User: The target is a Fis family transcriptional regulator from Paraburkholderia, possibly only one domain of it, and the binder is an 85-residue minibinder.
Target sequence: MLLPLPAATVRALSLESHTALAAVIAGHATAPVVNRLFKTLYLTWFLQQGMGELPETEAFRSAEAALMLCSRCVREGREWRLAEAGRVALCHILALNDHLLACAPAHCHAEATRRLRKLATSRALGASSDLP
Starting binder sequence: MLLEQIVKLLEKVKSPEEAENILSLIEKLFKNGGFFALGGDDDDEDDEEFEKFLKDNFPDKKEREEFEKDLRELYKEYEEYFKDQ
Where on the target does the binder sit?

Model: Mostly on a helical stretch from V10 to A26, then the loop at H28, A29 and T30, with P32, V33, C91, D98 and A102 at the edges. The middle is greasy and built of small residues: L21, A22, A23, I25. Around it lie polar H18 and T19, and the charged R11, E16 and D98. Helices 1, 2 and 5 of the binder cover this surface. The structures are computed, and so is every verdict on whether a mutation helps, hurts or leaves binding alone; nothing here is measured.

User: The starting binder is the reference, then. Take a design with L3→M + F30→V. L3, on the binder's helix 1, packs against the target's H18, L21, A22 and I25; F30, on helix 2, packs against its L15. If both mutations were adopted, would they be worth keeping for binding purposes?

Model: No, binding is predicted to decline sharply with them, and the reference stays. The model finds no trustworthy placement for this variant, so there are no new contacts to read. Valine is much smaller than phenylalanine and may cover L15 poorly, but the two mutations came together and neither can be singled out.

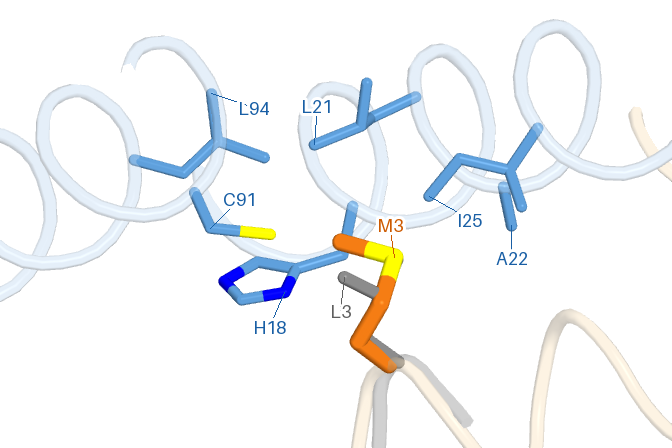
Close-up of L3→M, with the old side chain in gray, the new one in orange and the target's H18, L21, A22, I25, C91 and L94 in blue. Each close-up shows one of several predicted models, with close polar atoms joined by dashes; the discussion ignores those that don't recur across predictions.

User: Next, V13→Y + E27→Y + Y81→S + F82→L. V13, in the loop after helix 1, gives a backbone H-bond to the target's H28 and packs on it. E27, on helix 2, packs on L15, H-bonds to T19 and forms a salt bridge with R36. On helix 5, Y81 H-bonds to D98 and packs on it, while F82 packs on R11 and S14. Would this set tighten or loosen the grip on the target?

Model: Loosen it, by a wide margin, according to the prediction. The reference is unchanged, and the variant's pose is too uncertain to interpret. One possible factor is that serine is far shorter than tyrosine and may not reach D98, though four mutations at once leave the blame unassigned.

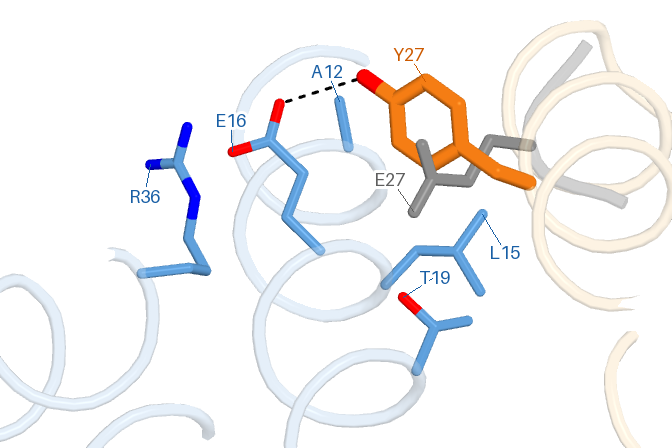
Close-up of E27→Y, with the target's A12, L15, E16, T19 and R36.

User: Suppose L10→I + S15→Y + P16→Y + F82→Y were present. L10, on helix 1, packs on the target's A22 and A23 and makes a backbone H-bond to H28. S15, in the loop, only grazes H28, P16 at the start of helix 2 packs on it, and F82 packs on R11 and S14. Would this binder become a poorer binder of the target?

Model: Yes, a much poorer one, as predicted, so the reference holds. Again no reliable pose emerges. Two large tyrosines side by side may crowd the region near H28, but the design doesn't separate them from the other two mutations.

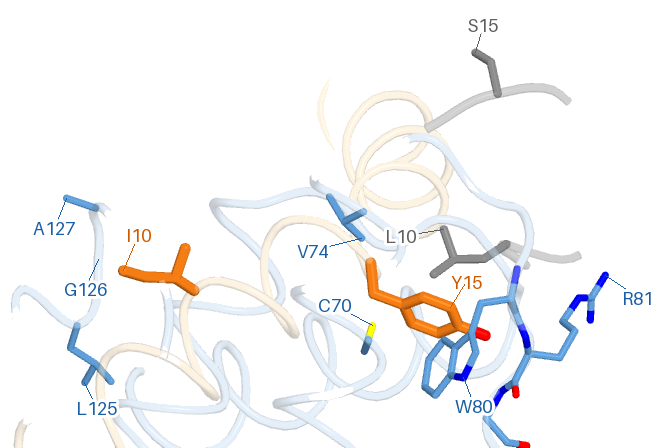
Close-up of L10→I and S15→Y, the variant laid onto the earlier design's pose, with the target's C70, V74, W80, R81, L82, L125, G126 and A127.

User: Now a single mutation, I26→T. I26 is on helix 2 and does no more than brush the target's L15. I'd welcome your opinion on whether it pushes the affinity of the binder up or down.

Model: Down, and far down, in the model's estimate. The reference stays, and because nothing else changed, the predicted loss belongs to this mutation. So slight a contact doesn't explain so large an effect. Threonine is more polar than isoleucine, so the damage may be to the binder's own packing, but that is a guess.

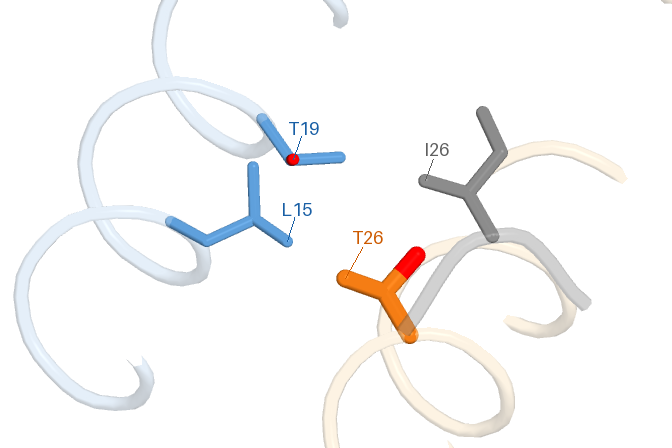
Close-up of I26→T, with the target's L15 and T19.

User: Weaker or stronger: the binder with E27→N + Y81→H? E27 packs on the target's L15, H-bonds to T19 and pairs with R36; Y81 H-bonds to D98 and packs on it.

Model: Stronger, by a plain margin in the prediction, and this design becomes the reference. N27 packs on L15 and E16, its side chain H-bonds to the backbone of E16, and the T19 bond survives, while the R36 salt bridge goes. H81 keeps its H-bond to D98 but not the packing. Elsewhere, the binder's E20 gains an H-bond and packing with T30, and V13 stops packing on H28. Neutral asparagine probably sits more easily than negative glutamate beside the target's acidic E16, though the two mutations share the credit.

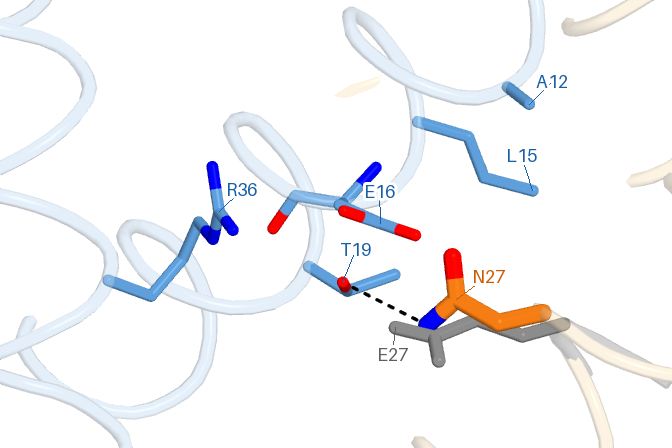
Close-up of E27→N, with the target's A12, L15, E16, T19 and R36.

User: On that new reference, consider E11→K. E11 is on helix 1 and has no steady contact with the target. If it were adopted, would it be worth keeping for binding purposes?

Model: Not especially; predicted binding barely changes, and the reference stays as it is. K11 does pack on the target's A26, but a small, uncharged alanine gives lysine's charge nothing to pair with, which may be why little is gained.

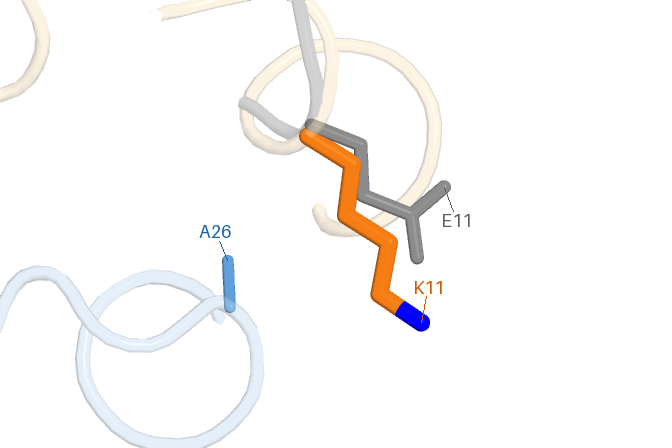
Close-up of E11→K, with the target's A26.

User: Would L3→R + F82→Y tighten or loosen the grip on the target? L3 packs among H18, L21, A22 and I25, and F82 on R11 and S14.

Model: Loosen it, plainly, by the model's reckoning, so the reference is kept. R3 H-bonds to H18 and packs on L21, A22 and C91, but loses I25. Y82 keeps R11 and S14 and adds an H-bond to S14. Around them, E11 picks up A26, L2 and I6 lose H18, and Y78 loses R11. A charged arginine likely suits the greasy patch less well than leucine; still, the two mutations weren't separated.

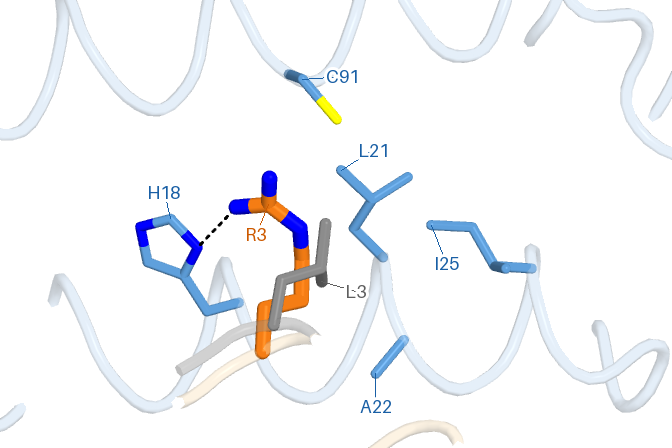
Close-up of L3→R, with the target's H18, L21, A22, I25 and C91.

User: Suppose L25→Y were present. L25 is on helix 2 and makes no steady contact with the target. Would this binder become a poorer binder?

Model: No, a plainly better one, if the prediction holds, and it becomes the reference. Yet Y25 doesn't touch the target either. L10 now packs on A26 but gives up its backbone H-bond to H28, and E20 loses both its H-bond and its packing with T30. These contacts don't explain the gain.

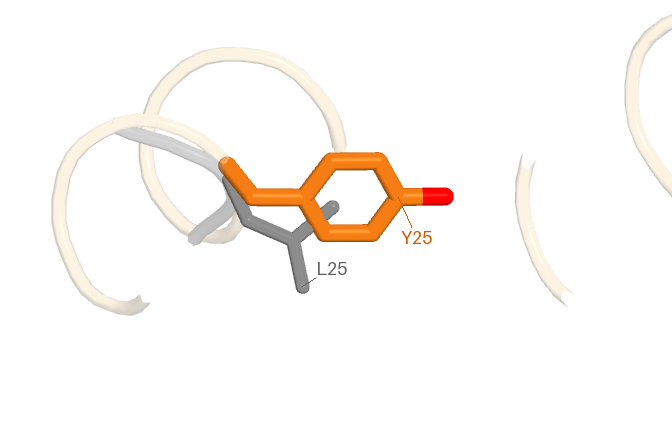
Close-up of L25→Y, with no target residue near enough to be drawn.

User: I'd welcome your opinion on whether L3→M + V13→F + N27→R + F30→V pushes the affinity up or down. L3 and F30 hold the places already described, on the greasy patch and on L15. V13 makes its backbone H-bond to H28 and packs there, and N27 packs on L15 and E16, with H-bonds to T19 and the backbone of E16.

Model: Down, with a large predicted loss, and the reference remains. The variant has no dependable pose. Arginine is much larger than asparagine and may not fit where N27 makes its H-bonds, but any of the four could be at fault.

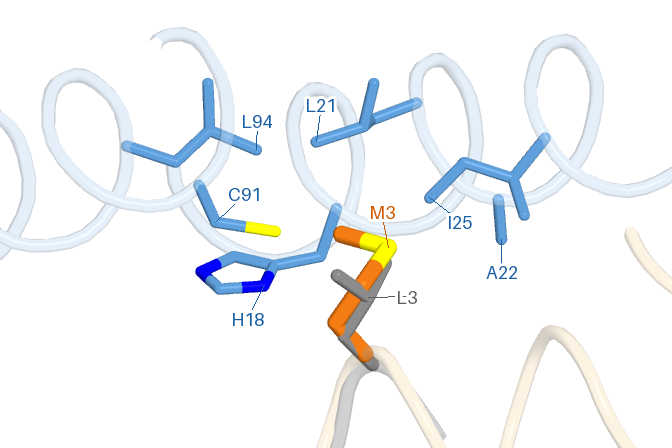
Close-up of L3→M, with the target's H18, L21, A22, I25, C91 and L94.

User: Weaker or stronger: the binder with V13→G + I26→Y + H81→K + Q85→M? V13 meets H28 as before, I26 grazes L15, H81 H-bonds to D98, and Q85, in the tail after helix 5, lightly touches A7, V10 and R11.

Model: Weaker, and far so, on the computed ranking. The reference carries on, with no credible pose for the variant. Glycine is flexible and may unsettle the loop that meets H28, although the design can't isolate that.

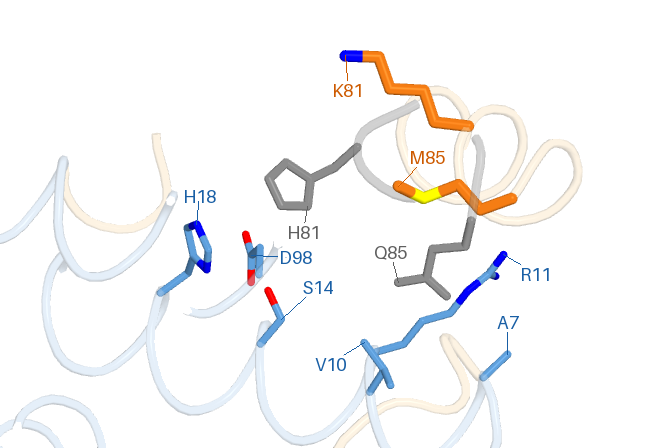
Close-up of Q85→M and H81→K, the variant laid onto the earlier design's pose, with the target's A7, V10, R11, S14, H18 and D98.

User: If I6→L + L9→I + E11→K + L23→I were adopted, would the set be worth keeping for binding purposes? On helix 1, I6 packs on the target's H18, T19 and A22, while L9 and E11 have no steady contact. L23, on helix 2, packs on T19.

Model: Yes, binding is predicted to improve plainly with it, and this is the reference from here. L6 and I23 keep the contacts of the residues they replace, I9 still touches nothing, and K11 packs on A26. L10 regains its backbone H-bond to H28 and E20 its H-bond and packing with T30, while L3 lets go of H18 and L10 of A26. The leucine–isoleucine swaps keep size and greasiness, so the surface probably needs only a subtle refit. E11→K did little alone on an earlier reference, and the credit here stays shared.

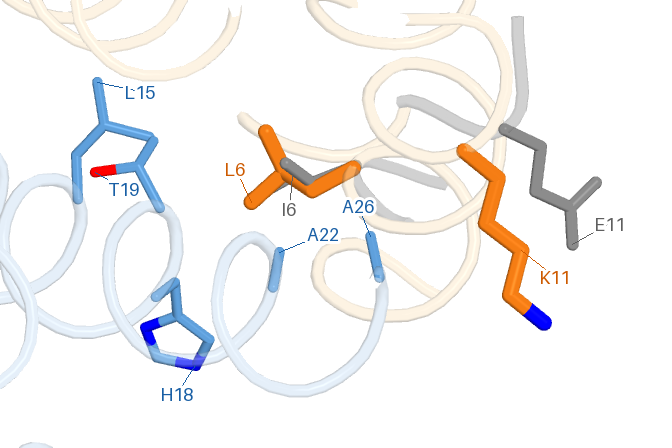
Close-up of I6→L and E11→K, with the target's L15, H18, T19, A22 and A26.

User: Would S24→N + G39→F tighten or loosen the grip on the target? S24 is on helix 2, G39 in a later loop, and neither has a steady contact with the target.

Model: Neither, likely; the prediction is about level, and the reference stays. N24 and F39 don't reach the target either, which fits the small effect.

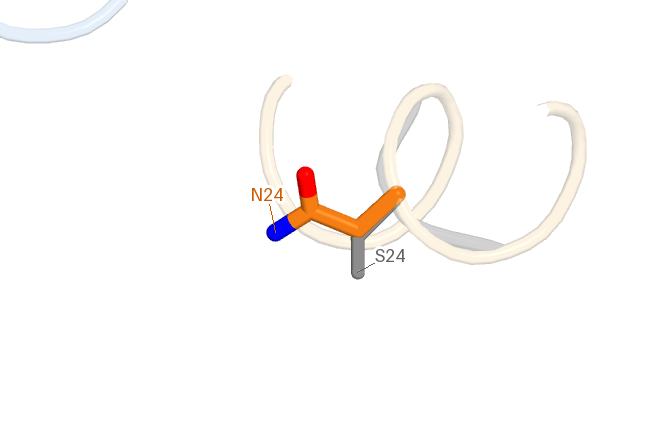
Close-up of S24→N, with no target residue near enough to be drawn.

User: And suppose G39→F were present by itself, again starting from a glycine that doesn't touch the target. Would this binder become a poorer one?

Model: No, about as good as before, by prediction, so the reference isn't replaced. F39 stays clear of the target, and the one recorded difference is that L6 no longer packs on A22. An aromatic ring with no target surface to cover would be expected to add little.

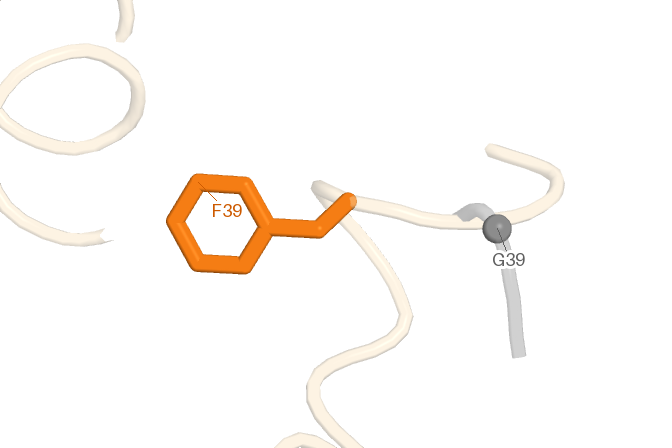
Close-up of G39→F, the old binder laid onto the new pose, with no target residue near enough to be drawn.

User: I'd welcome your opinion on whether L10→I, on its own, pushes the affinity up or down. L10 packs on A22 and A23 and makes its backbone H-bond to H28.

Model: Neither direction, it seems; the predicted change is negligible and the reference stands. I10 keeps A22 and A23 and adds A26, but the backbone H-bond to H28 is gone, and L6 loses A22. Isoleucine is as greasy as leucine and similar in size, so gains and losses may roughly cancel.

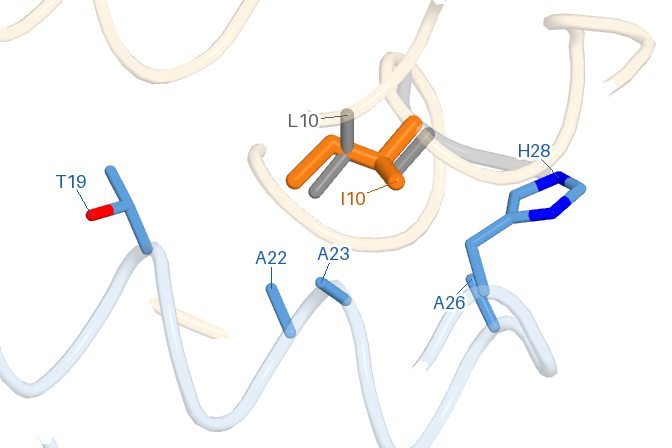
Close-up of L10→I, with the target's T19, A22, A23, A26 and H28.

User: Weaker or stronger: the binder with K11→M + S15→Y + H81→S + Q85→T? K11 packs on A26, S15 skims H28, H81 H-bonds to D98, and Q85 lightly touches V10 and A102.

Model: Weaker, by a large predicted margin. The reference is untouched, and the variant can't be placed with confidence. Serine is shorter than histidine and may fall short of D98, but that is only one candidate among four mutations.

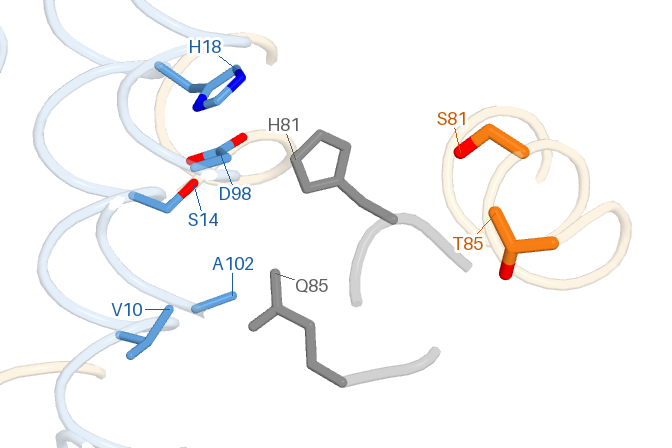
Close-up of H81→S and Q85→T, the variant laid onto the earlier design's pose, with the target's V10, S14, H18, D98 and A102.

User: If L6→S + L10→Q + E20→M + Q85→M were adopted, would the set be worth keeping for binding purposes? L6 packs on H18, T19 and A22, and L10 on A22 and A23 with its backbone H-bond to H28. E20, on helix 2, H-bonds to T30 and packs on T30 and P32, and Q85 makes its same light touches.

Model: No, binding is expected to decline severely with it, so the reference remains. No pose can be relied on. Polar serine and glutamine are poor company for the target's alanines, which is a likely part of the loss, though E20→M and Q85→M can't be excluded.

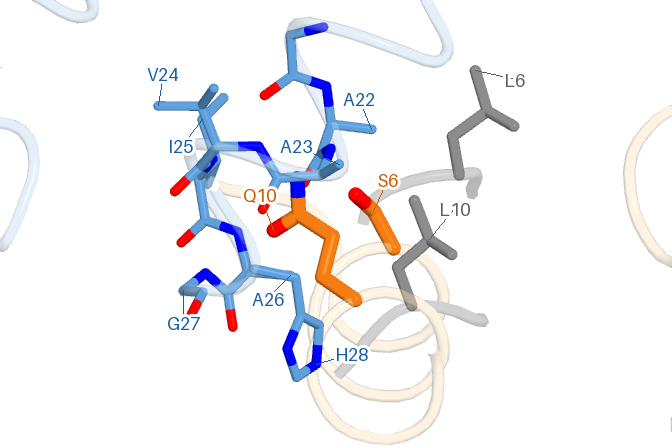
Close-up of L10→Q and L6→S, the variant laid onto the earlier design's pose, with the target's L21, A22, A23, V24, I25, A26, G27 and H28.

User: Would L6→I + L10→I + V13→Y + H81→Y tighten or loosen the grip on the target? L6 and L10 have the contacts just described, V13 makes a backbone H-bond to H28, and H81 H-bonds to D98.

Model: Loosen it, and heavily, in the prediction; the reference holds. Here there is a pose, but the binder has shifted on the target. I6 keeps H18, T19 and A22. I10 packs on A22, A23, A26 and H28 without the backbone H-bond, Y13 retains its own, and Y81 keeps D98 while packing on H18. Contacts this well preserved don't explain the drop. The bulk of the two tyrosines may force the shift; L10→I alone was predicted to be harmless.

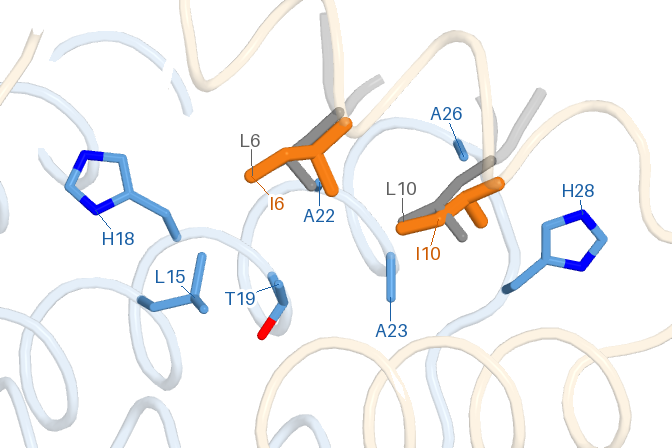
Close-up of L10→I and L6→I, with the target's L15, H18, T19, A22, A23, A26 and H28.

User: Suppose H81→K + F82→Q were present. H81 H-bonds to D98, and F82 packs on R11 and S14. Would this binder become a poorer binder of the target?

Model: Yes, a plainly poorer one, as modelled, and the reference is retained. K81 forms a salt bridge with D98, and Q82 H-bonds to R11 and packs on it but loses S14. Giving up phenylalanine's broad aromatic surface may cost more than the new charge pair returns, though the two changes weren't tested apart.

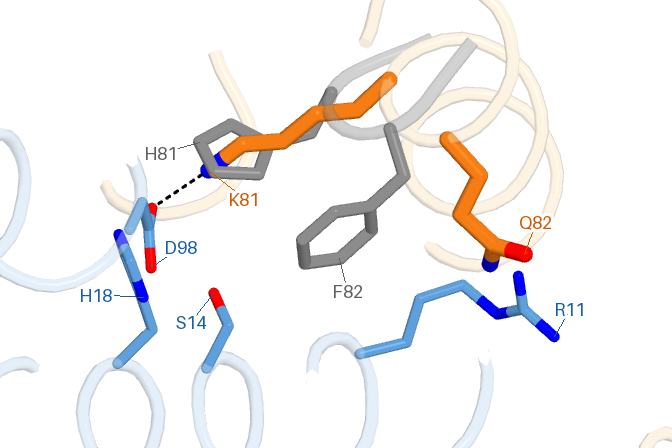
Close-up of F82→Q and H81→K, with the target's R11, S14, H18 and D98.

User: Which design is the overall best, then?

Model: The one that joined I6→L, L9→I, E11→K and L23→I to the earlier E27→N, Y81→H and L25→Y. It is predicted to bind far better than the starting binder, with a confidently modelled interface.
Best binder sequence: MLLEQLVKILKKVKSPEEAENIISYINKLFKNGGFFALGGDDDDEDDEEFEKFLKDNFPDKKEREEFEKDLRELYKEYEEHFKDQ

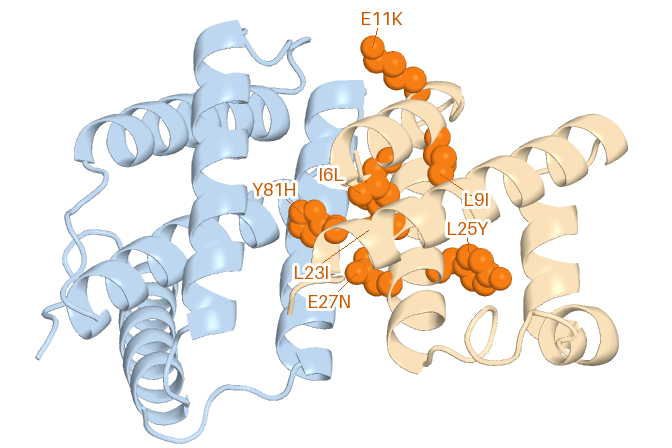
The whole final complex, with the target in pale blue, the binder in pale orange and the side chains that differ from the start as orange spheres.

User: So what does this target want from a binder?

Model: The predictions favor a greasy helix 1. Positions 3, 6 and 10 lie over H18, L21, A22, A23 and I25 and call for medium-sized hydrophobic side chains. Leucine and isoleucine look interchangeable at 10; arginine at 3, or serine and glutamine at 6 and 10, appeared only in weaker designs.

On helix 2, position 27 favors a small, neutral side chain that can H-bond, such as asparagine beside T19 and E16; tyrosine and arginine there appeared only in losing sets. Keep F30 over L15, keep E20 near T30, and leave I26 alone, since I26→T by itself was predicted to be very costly.

The loop at V13 meets H28 through its backbone, and every set that altered V13 lost, so it is safer unchanged. On helix 5, histidine at 81 suits D98, and phenylalanine at 82 suits R11 and S14. Lysine at 81 gained a salt bridge, yet only in designs that fell behind.

Avoid polar groups on the greasy patch and added bulk near H28. Most of these cautions come from mutations made together, so they are leads rather than rules. Positions away from the target can matter too: L25→Y helped in the prediction without touching it, while G39→F changed little.